The target is a multiubiquitin domain-containing protein from Actinomycetes.

Target sequence: MTATASTVKGKPNTVINIHINDEHYKVTRGAMTGAELAQLAGVPVGNQLFLEVPGAGDDRPIAPAETVELKSGMRFYDVPVGNLG

Starting nanobody, numbered sequentially along the chain: QVQLQESGGGLVQAGGSLRLSCAASGTLFSTNIMGWYRQAPGKEREFVATILRSGRAFYADSVKGRFTISRDNAKNTVYLQMNSLKPEDTAVYYCAVMMTRRRGLIYWGQGTQVTVSS

Backbone model:
């Protein structure tokens, strides 16, 4: 049976729309690490990145090596944790 | 409009304790994050501690084990219990509230002086 080449279409490139520090970013990757997200937005090294979580609970802290599966509408921000200025 | 009122600073001998308070008012009931920062003379303002709505806290390495941040969500108030104070802790301490859903805005208090004598 030679169905392998014809049975699975490549996933369409899907644009994922996220915000980091209230700035809009268009990405085509389904996942990024905290470090990659920080680099994308120019976040200072050492600041703590968070993903906003809807509802009354805490926002999710994102470690630099932690992989986040991206979905459109996600909002990230950083908190300064080093010297300011 | 966010309004922050800080209190509890003062002069204390090394090894002593102080408790700082900061009440936040306005539309901050939806915010997740409050914190404390400090600035010593001739130095940049530095991070001390933050606390999430649930009470989960993060600390600078220099204060871990000596300082405890806490919050009273009903009063929208954050506290900093400072124990085993050292002269190096001398600084103006600033309350901060982070607006998590709008532009990453940080609101600052006017600061309260903490002076630790040897």
């Amino acid at each position: 049976m030679t169905a392998t080449a014809s049975t699975v279409k490549g996933k369409p490139n899907t644009v994922i729309n996220i915000h980091i520090n209230d700035e809009h970013y268009k990405v085509t990757r389904g996942a990024m690490t905290g470090a990659e997200l920080a680099q994308l937005a120019g976040v200072p090294v050492g600041n703590q990145l968070f993903l906003e979580v809807p509802g009354a609970g805490d926002d999710r802290p994102i470690a630099p090596a932690e992989t986040v599966e991206l979905k459109s509408g996600m909002r990230f921000y950083d908190v300064p944790v080093g010297n300011l200025g | 409009q966010v309004q922050l009122q800080e209190s509890g600073g003062g002069l204390v001998q090394a090894g002593g304790s102080l408790r700082l308070s900061c009440a936040a008012s306005g539309t901050l009931f939806s915010t997740n994050i409050m914190g404390w920062y400090r600035q010593a003379p001739g130095k940049e303002r530095e991070f001390v501690a933050t606390i999430l709505r649930s009470g989960r806290a993060f600390y600078a390495d220099s204060v871990k084990g000596r300082f405890t941040i806490s919050r009273d969500n009903a009063k929208n108030t954050v506290y900093l219990q400072m124990n085993s104070l050292k002269p190096e802790d001398t600084a103006v301490y600033y309350c901060a509230v982070m607006m998590t859903r709008r532009r990453g805005l940080i609101y600052w208090g006017q600061g309260t002086q903490v002076t630790v004598s040897s």

Every structure and binding effect described here is predicted by computation, not measured.

What does Thr50→Leu, in the binder's CDR2 loop, do to the starting design? Computed binding goes up sharply, and this becomes the running best. The model cannot place the starting nanobody with confidence, but now finds a pose in which Leu50 lightly touches the target's Val79 and Val81. Leucine plausibly suits these nonpolar neighbours better than a small polar threonine, though such faint contact hardly explains the size of the gain.

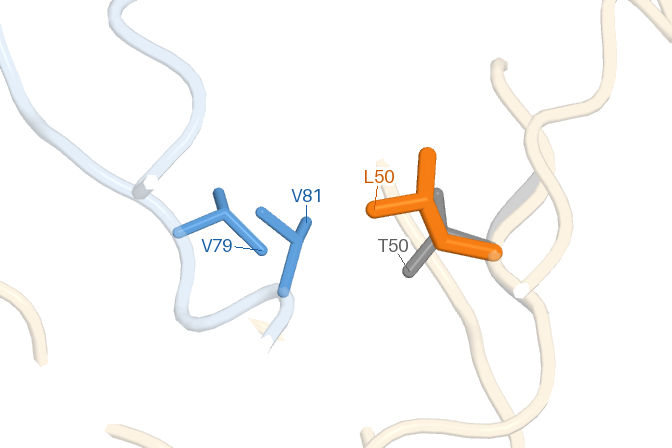
Thr50→Leu, with the old side chain in gray, the new one in orange, and target Val79 and Val81 in blue. Dashes in these pictures mark polar contacts in a single prediction; the text follows the consensus of the predictions, so the two can differ.

What happens when Ile33→Pro, Ser54→Gly, Phe58→Leu and Thr100→Val are added together? Predicted affinity is higher, and all four edits are carried forward. Pro33 in CDR1 keeps contact with target Tyr77 but leaves target Phe50, while Leu58 in CDR2 moves from target Pro61 to that ring. Gly54 loses serine's side-chain hydrogen bond to target Asp58 but keeps the backbone one, and Val100 in CDR3 stays against Tyr77. The binder's Leu50 now settles onto target Phe50 and Val79, and its Arg53 shifts a hydrogen bond from the backbone of target Ala56 to that of Val53. Better nonpolar packing may be the reason, but no single edit can be credited.

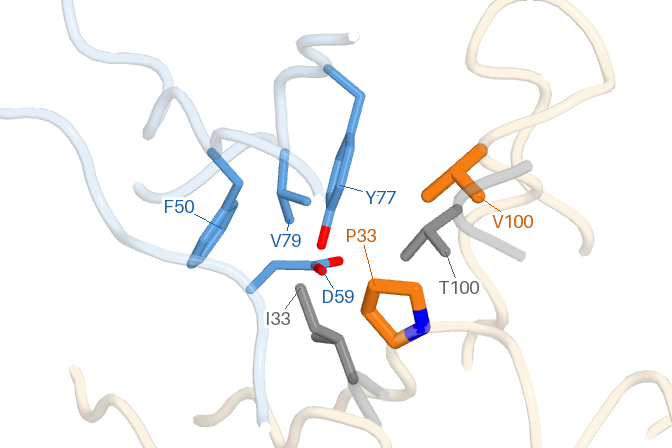
Thr100→Val and Ile33→Pro, with target Phe50, Tyr77 and Val79.

How does Leu50→Tyr fare? The variant is less likely to bind, by the model, so leucine stays. Tyrosine keeps target Phe50 and Val79 and adds Val81, but the binder's framework Tyr37 loses its packing against target Pro80. The larger ring may nudge the neighbouring interface out of place.

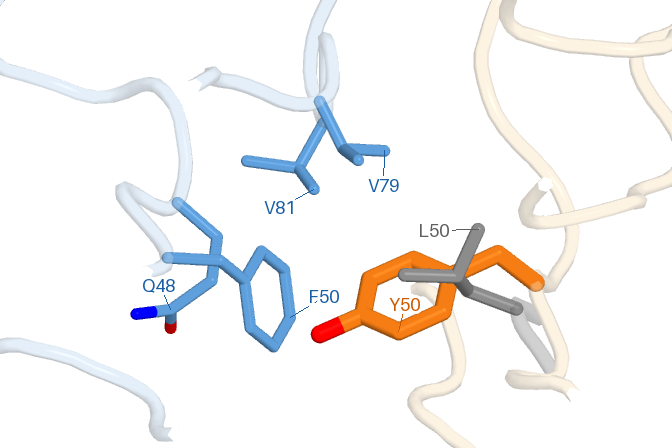
Leu50→Tyr, with target Phe50, Val79 and Val81.

Does Arg56→Lys in CDR2 make a difference? Computed binding is about the same, and the running best stands. Lysine loses target Pro61 but still lies against Asp58 and keeps the backbone hydrogen bond to it, suggesting that the proline contact matters little.

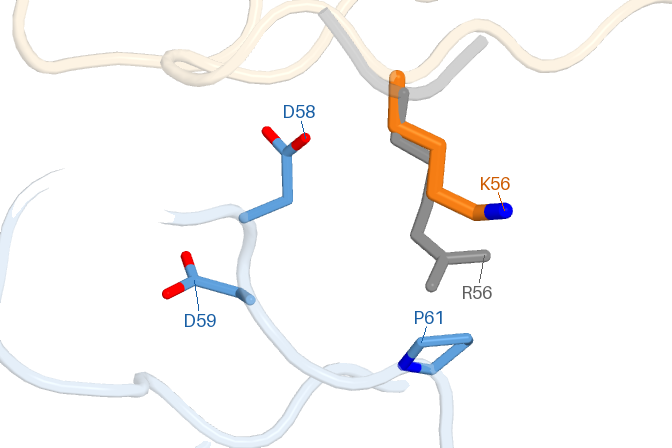
Arg56→Lys, with target Asp58 and Pro61.

What follows from Leu52→Asn, also in CDR2? Predicted affinity is lower, and the edit is dropped. Leucine rests against target Phe50 and Asp58, whereas asparagine trades both for a hydrogen bond to Tyr77. The binder's Leu50 loses Phe50 too. The new polar bond apparently cannot repay the lost cover around this aromatic ring.

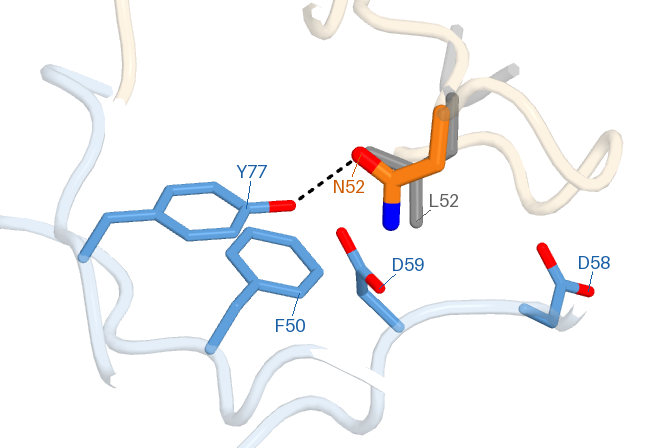
Leu52→Asn, with target Phe50, Asp58 and Tyr77.

And Leu52→Lys? Computed binding goes down steeply, so Leu52 remains. No reliable pose emerges, leaving no new contacts to inspect. A positive charge might seem suited to target Asp58, but this position also meets target Phe50, where burying a charge is probably costly.

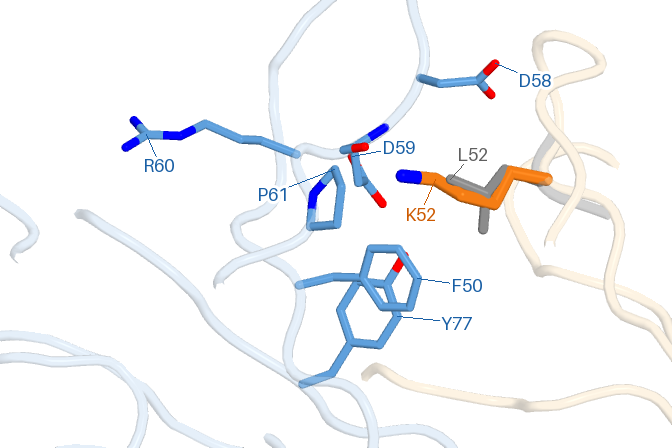
Leu52→Lys laid onto the earlier design's pose, with target Phe50, Asp58 and Tyr77.

In CDR3, what is the effect of Arg101→Thr? By the model, the design is less likely to bind, and it is set aside. Arginine forms a salt bridge with target Glu52 and lies against target Arg75 despite their like charges. Threonine only grazes target Asp22, and binder Tyr37 loses its packing with target Pro80. The missing salt bridge is a likely cause.

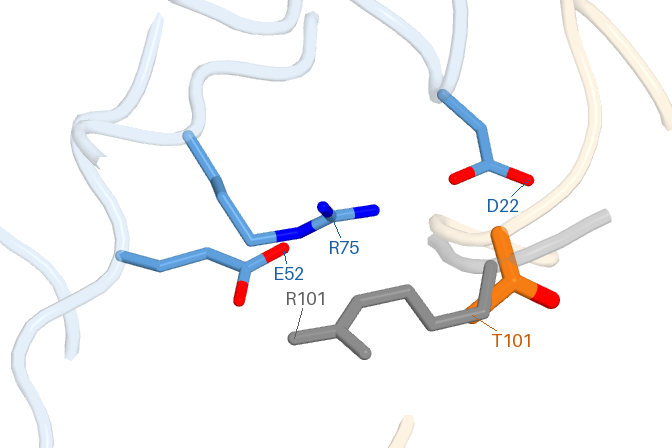
Arg101→Thr, with target Asp22, Glu52 and Arg75.

What about Arg53→Lys in CDR2? Computed binding goes up, making this the running best. Lysine keeps the salt bridge to target Asp59 and the hydrogen bonds to the backbone of target Val53 and Gly55. It rests against target Gly57 instead of bonding to it, and its backbone bond to Asp58 disappears. Elsewhere, binder Glu46 meets target Asn83, and binder Leu58 leaves target Phe50. The slimmer cation may fit this target loop better, though the contacts do not settle why.

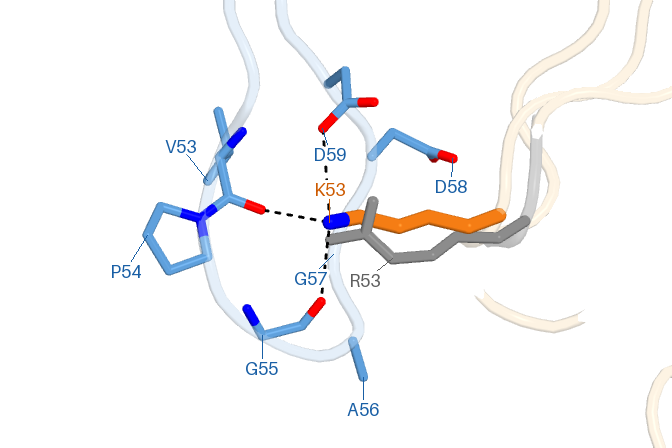
Arg53→Lys, with the target loop from Val53 to Asp59.

How does the design respond to Leu52→Glu? Predicted affinity is lower, and leucine is retained. Glutamate touches the same target residues, Phe50 and Asp58, so the cost probably lies in chemistry: it puts a negative charge beside a nonpolar ring and another acid. Together with asparagine and lysine, it suggests that position 52 favors a hydrophobic side chain.

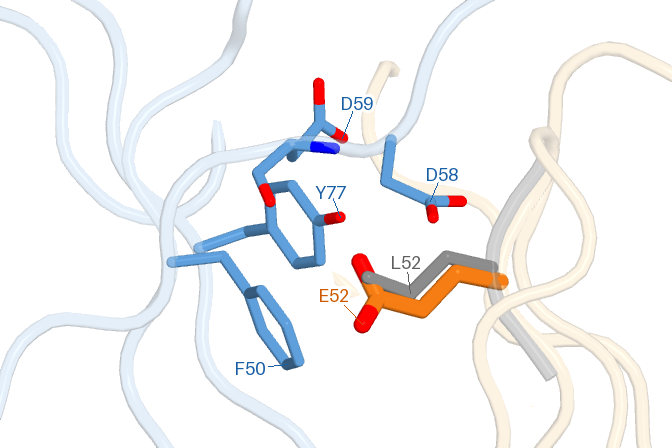
Leu52→Glu, with target Phe50, Asp58 and Asp59.

Where does Arg101→Asp lead? The variant is far less likely to bind, by the model, and is discarded. Like threonine, aspartate loses target Glu52 and Arg75 and merely brushes Asp22. Repulsion from the target's nearby acids could explain the large loss.

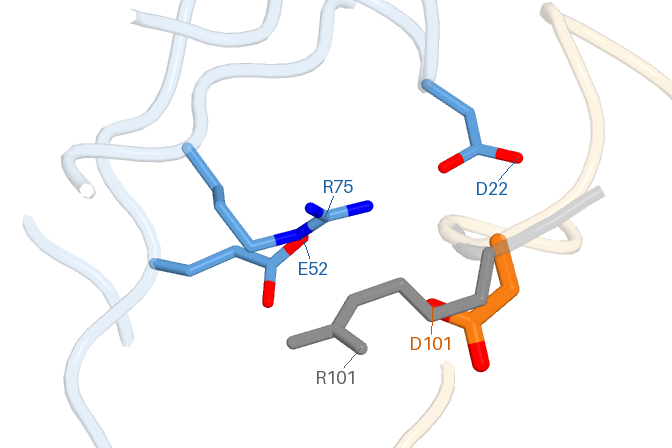
Arg101→Asp, with target Asp22, Glu52 and Arg75.

What comes of combining Pro33→Phe, Leu50→Thr, Leu52→His and Gly55→His? Computed binding goes down sharply, and none is kept. Phe33 adds target Phe50 and Val79 to its Tyr77 contact, and His55 preserves the backbone bond to target Asp58. However, Thr50 and His52 both leave Phe50, the former only skimming Val79 and the latter hydrogen-bonding to Asp58. Binder Lys53 also loses part of its hold on the target loop. Earlier steps point to the two lost leucines, but this one cannot separate the causes.

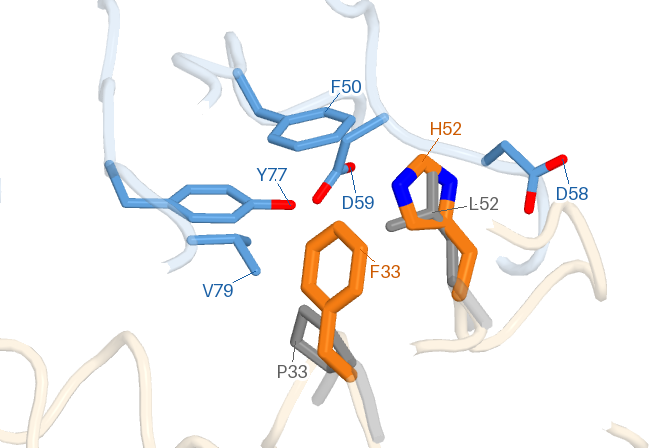
Leu52→His and Pro33→Phe, with target Phe50, Asp58, Tyr77 and Val79.

What does Gly55→Tyr do on its own? Predicted affinity is essentially unchanged, so glycine stays. The hydrogen bond to target Asp58 comes from the binder's backbone and survives the bulky side chain. Binder Glu46 loses target Asn83, apparently at little cost.

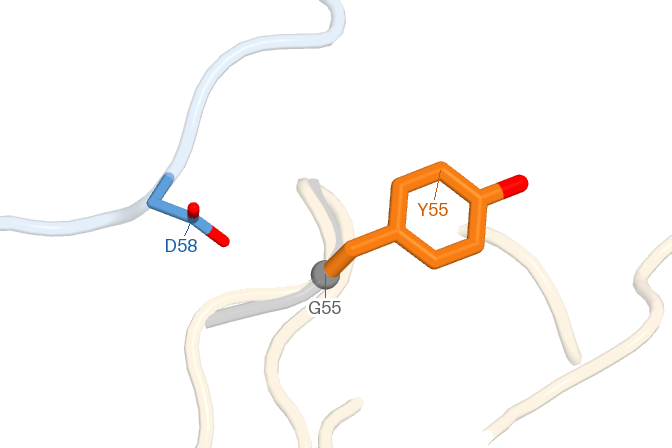
Gly55→Tyr, with target Asp58.

How do Gly54→Ser, Met98→Ile, Val100→Thr and Arg102→Gly act together? Computed binding holds about level, and the running best is unchanged. In CDR3, positions 98 and 100 keep target Val79 and Tyr77 respectively, and 102 still grazes Asp22. Around target Asp58, Ser54 swaps a backbone bond for a side-chain one and binder Arg56 gains a salt bridge, while binder Leu52 loses its contact and binder Gly55 its bond. Gains and losses may cancel.

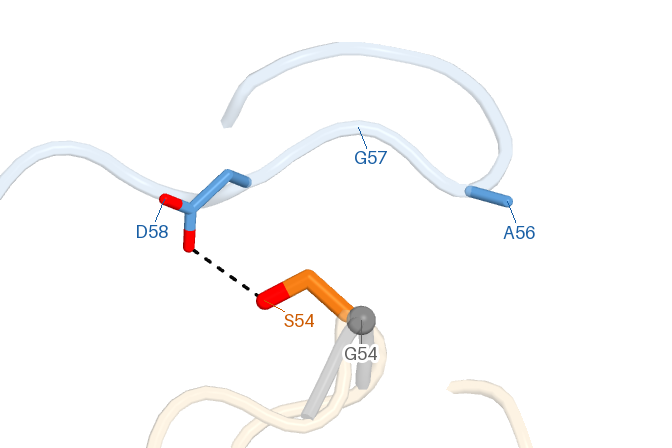
Gly54→Ser, with target Ala56, Gly57 and Asp58.

What is the result of Arg56→Tyr? The design is about as likely to bind, by the model, and the edit is not adopted. Tyrosine preserves the contacts with target Asp58 and Pro61 and adds Phe50, without evident benefit. Arginine, lysine and tyrosine all keep the backbone bond to Asp58, which may be what counts here.

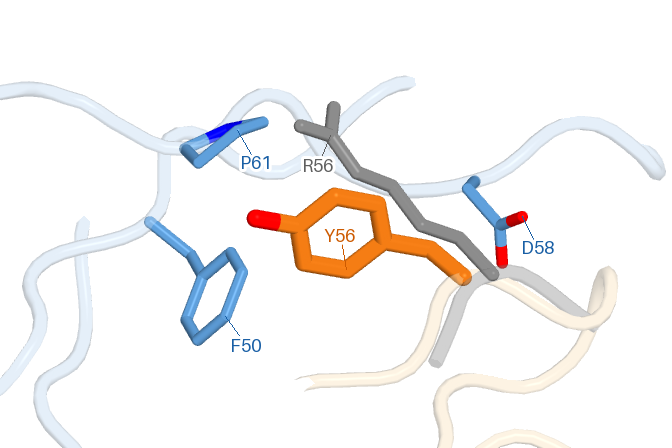
Arg56→Tyr, with target Phe50, Asp58 and Pro61.

How does Lys53→Ser compare with the running best? Predicted affinity is lower, so lysine stays. Serine makes only glancing contact with target Asp58, giving up the salt bridge to Asp59 and the bonds to the target loop's backbone. Arginine and lysine both make these, which suggests a need for length and positive charge.

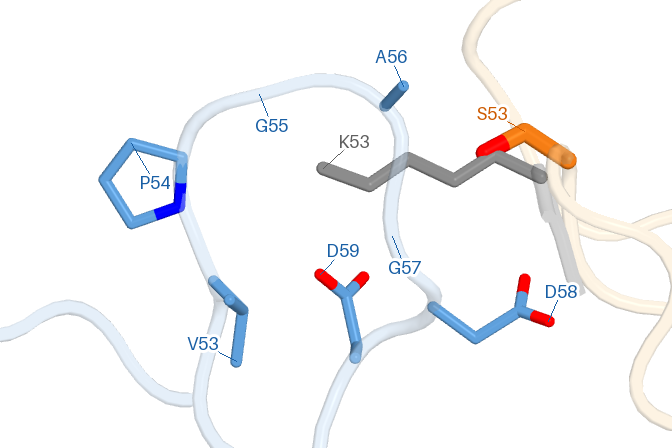
Lys53→Ser, with the target loop from Val53 to Asp59.

What happens with Gly54→Arg, Gly55→Asn, Arg101→Lys and Arg102→Tyr in one step? Computed binding goes down a long way, and the set is dropped. Arg54 adds contacts along target Ala56 to Asp58, and Asn55 keeps its backbone bond. Lys101, although still positive, loses target Glu52 and Arg75, while Tyr102 finds no lasting partner and binder Phe47 loses its packing with target Gly82. The lost salt bridge fits the other results at 101, but the accompanying edits may share the blame.

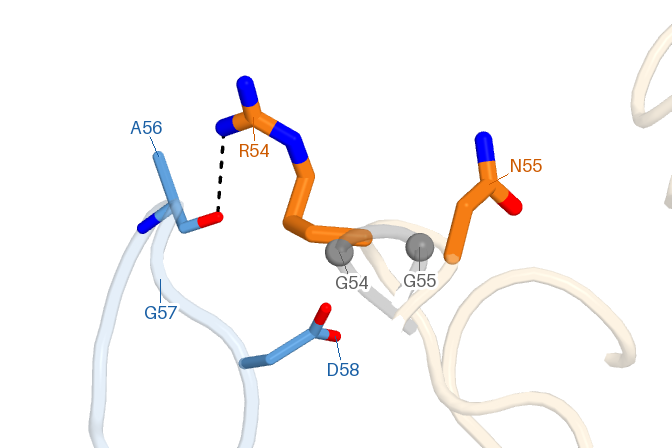
Gly54→Arg and Gly55→Asn, with target Ala56, Gly57 and Asp58.

What does Leu105→Glu in CDR3 bring? Predicted affinity hardly moves, and leucine is kept. Neither side chain has a stable contact with the target, which probably explains why so different a residue is tolerated.

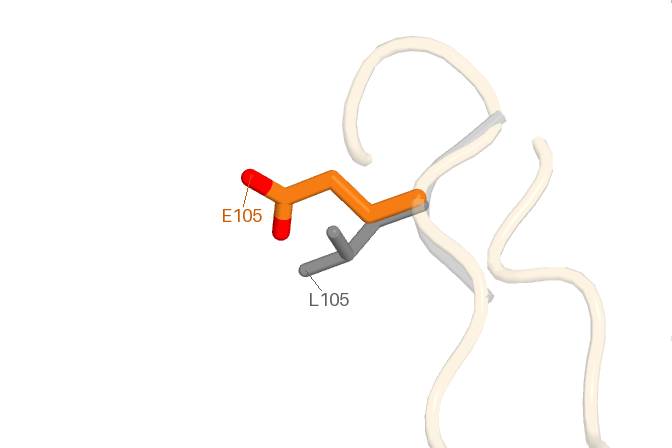
Leu105→Glu, with no target residue near enough to draw.

How do Lys53→Val, Gly54→His, Met98→Gln and Arg103→His fare as a group? By the model, the variant is much less likely to bind, and it is not carried forward. His54 and Gln98 gain hydrogen bonds to the backbone of target Ala56 and Asp78 respectively, and His103 gains one to target Glu23. Val53 bonds to target Asp58 through its backbone but loses lysine's salt bridge and other loop contacts. That loss may outweigh the new bonds, though no edit is isolated.

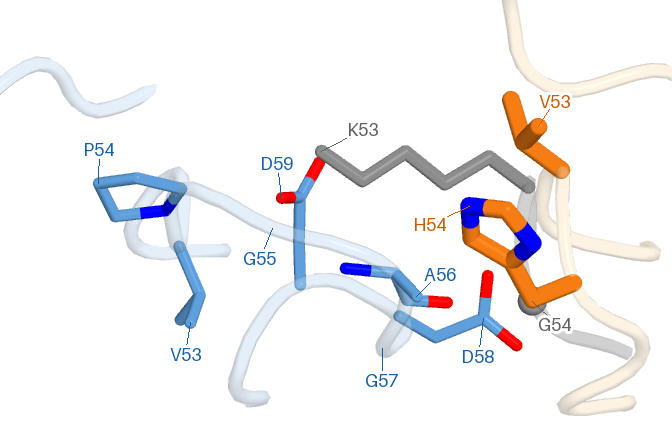
Lys53→Val and Gly54→His, with the target loop from Val53 to Asp59.

What is the effect of Met99→Gln in CDR3? Computed binding stays about the same, and the running best stands. Neither residue engages the target consistently, so this position seems to contribute little.

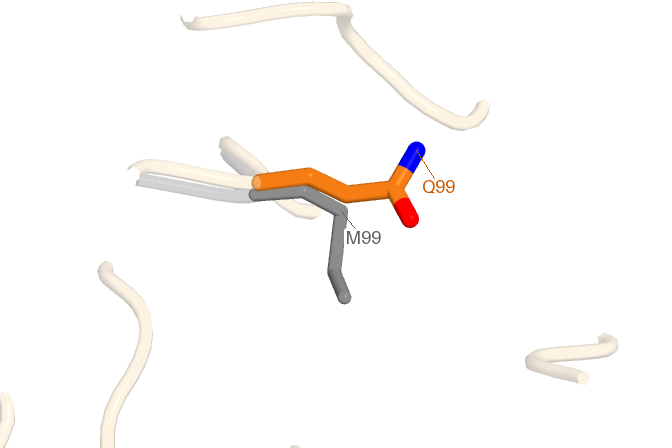
Met99→Gln, with no target residue near enough to draw.

The best design overall carries Ile33→Pro, Thr50→Leu, Arg53→Lys, Ser54→Gly, Phe58→Leu and Thr100→Val. Its predicted affinity is far higher than the starting design's, and its interface is modelled with moderate confidence.

Final sequence: QVQLQESGGGLVQAGGSLRLSCAASGTLFSTNPMGWYRQAPGKEREFVALILKGGRALYADSVKGRFTISRDNAKNTVYLQMNSLKPEDTAVYYCAVMMVRRRGLIYWGQGTQVTVSS

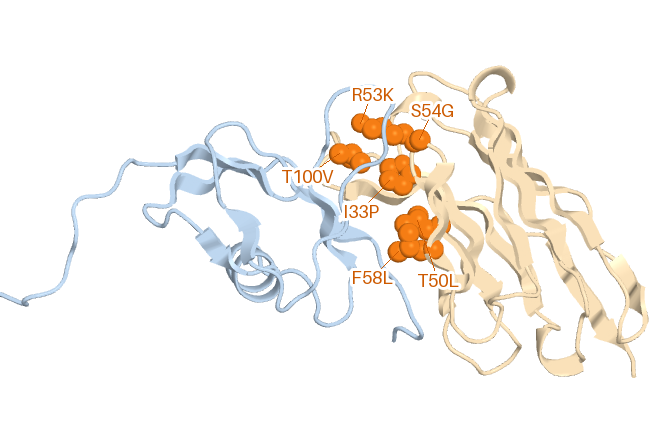
The final complex, with the target in pale blue, the binder in pale orange, and side chains that differ from the start as orange spheres.

The predictions favor a binder that covers the target's Phe50, Tyr77 and Val79 with moderately sized nonpolar side chains: leucines at 50 and 52, alongside Pro33, Met98 and Val100. They also favor long, positive side chains at two sites, with Lys53 reaching target Asp59 and its loop, and Arg101 reaching target Glu52. The binder's backbone at 54 to 56 holds target Asp58 and accepts several side chains, while its framework Tyr37 and Phe47 meet target Pro80 to Gly82. Binder positions 99 and 105 appear tolerant. The changes to avoid, by the model, are threonine or tyrosine at 50, polar or charged residues at 52, short side chains at 53, and replacing Arg101, especially with an acid.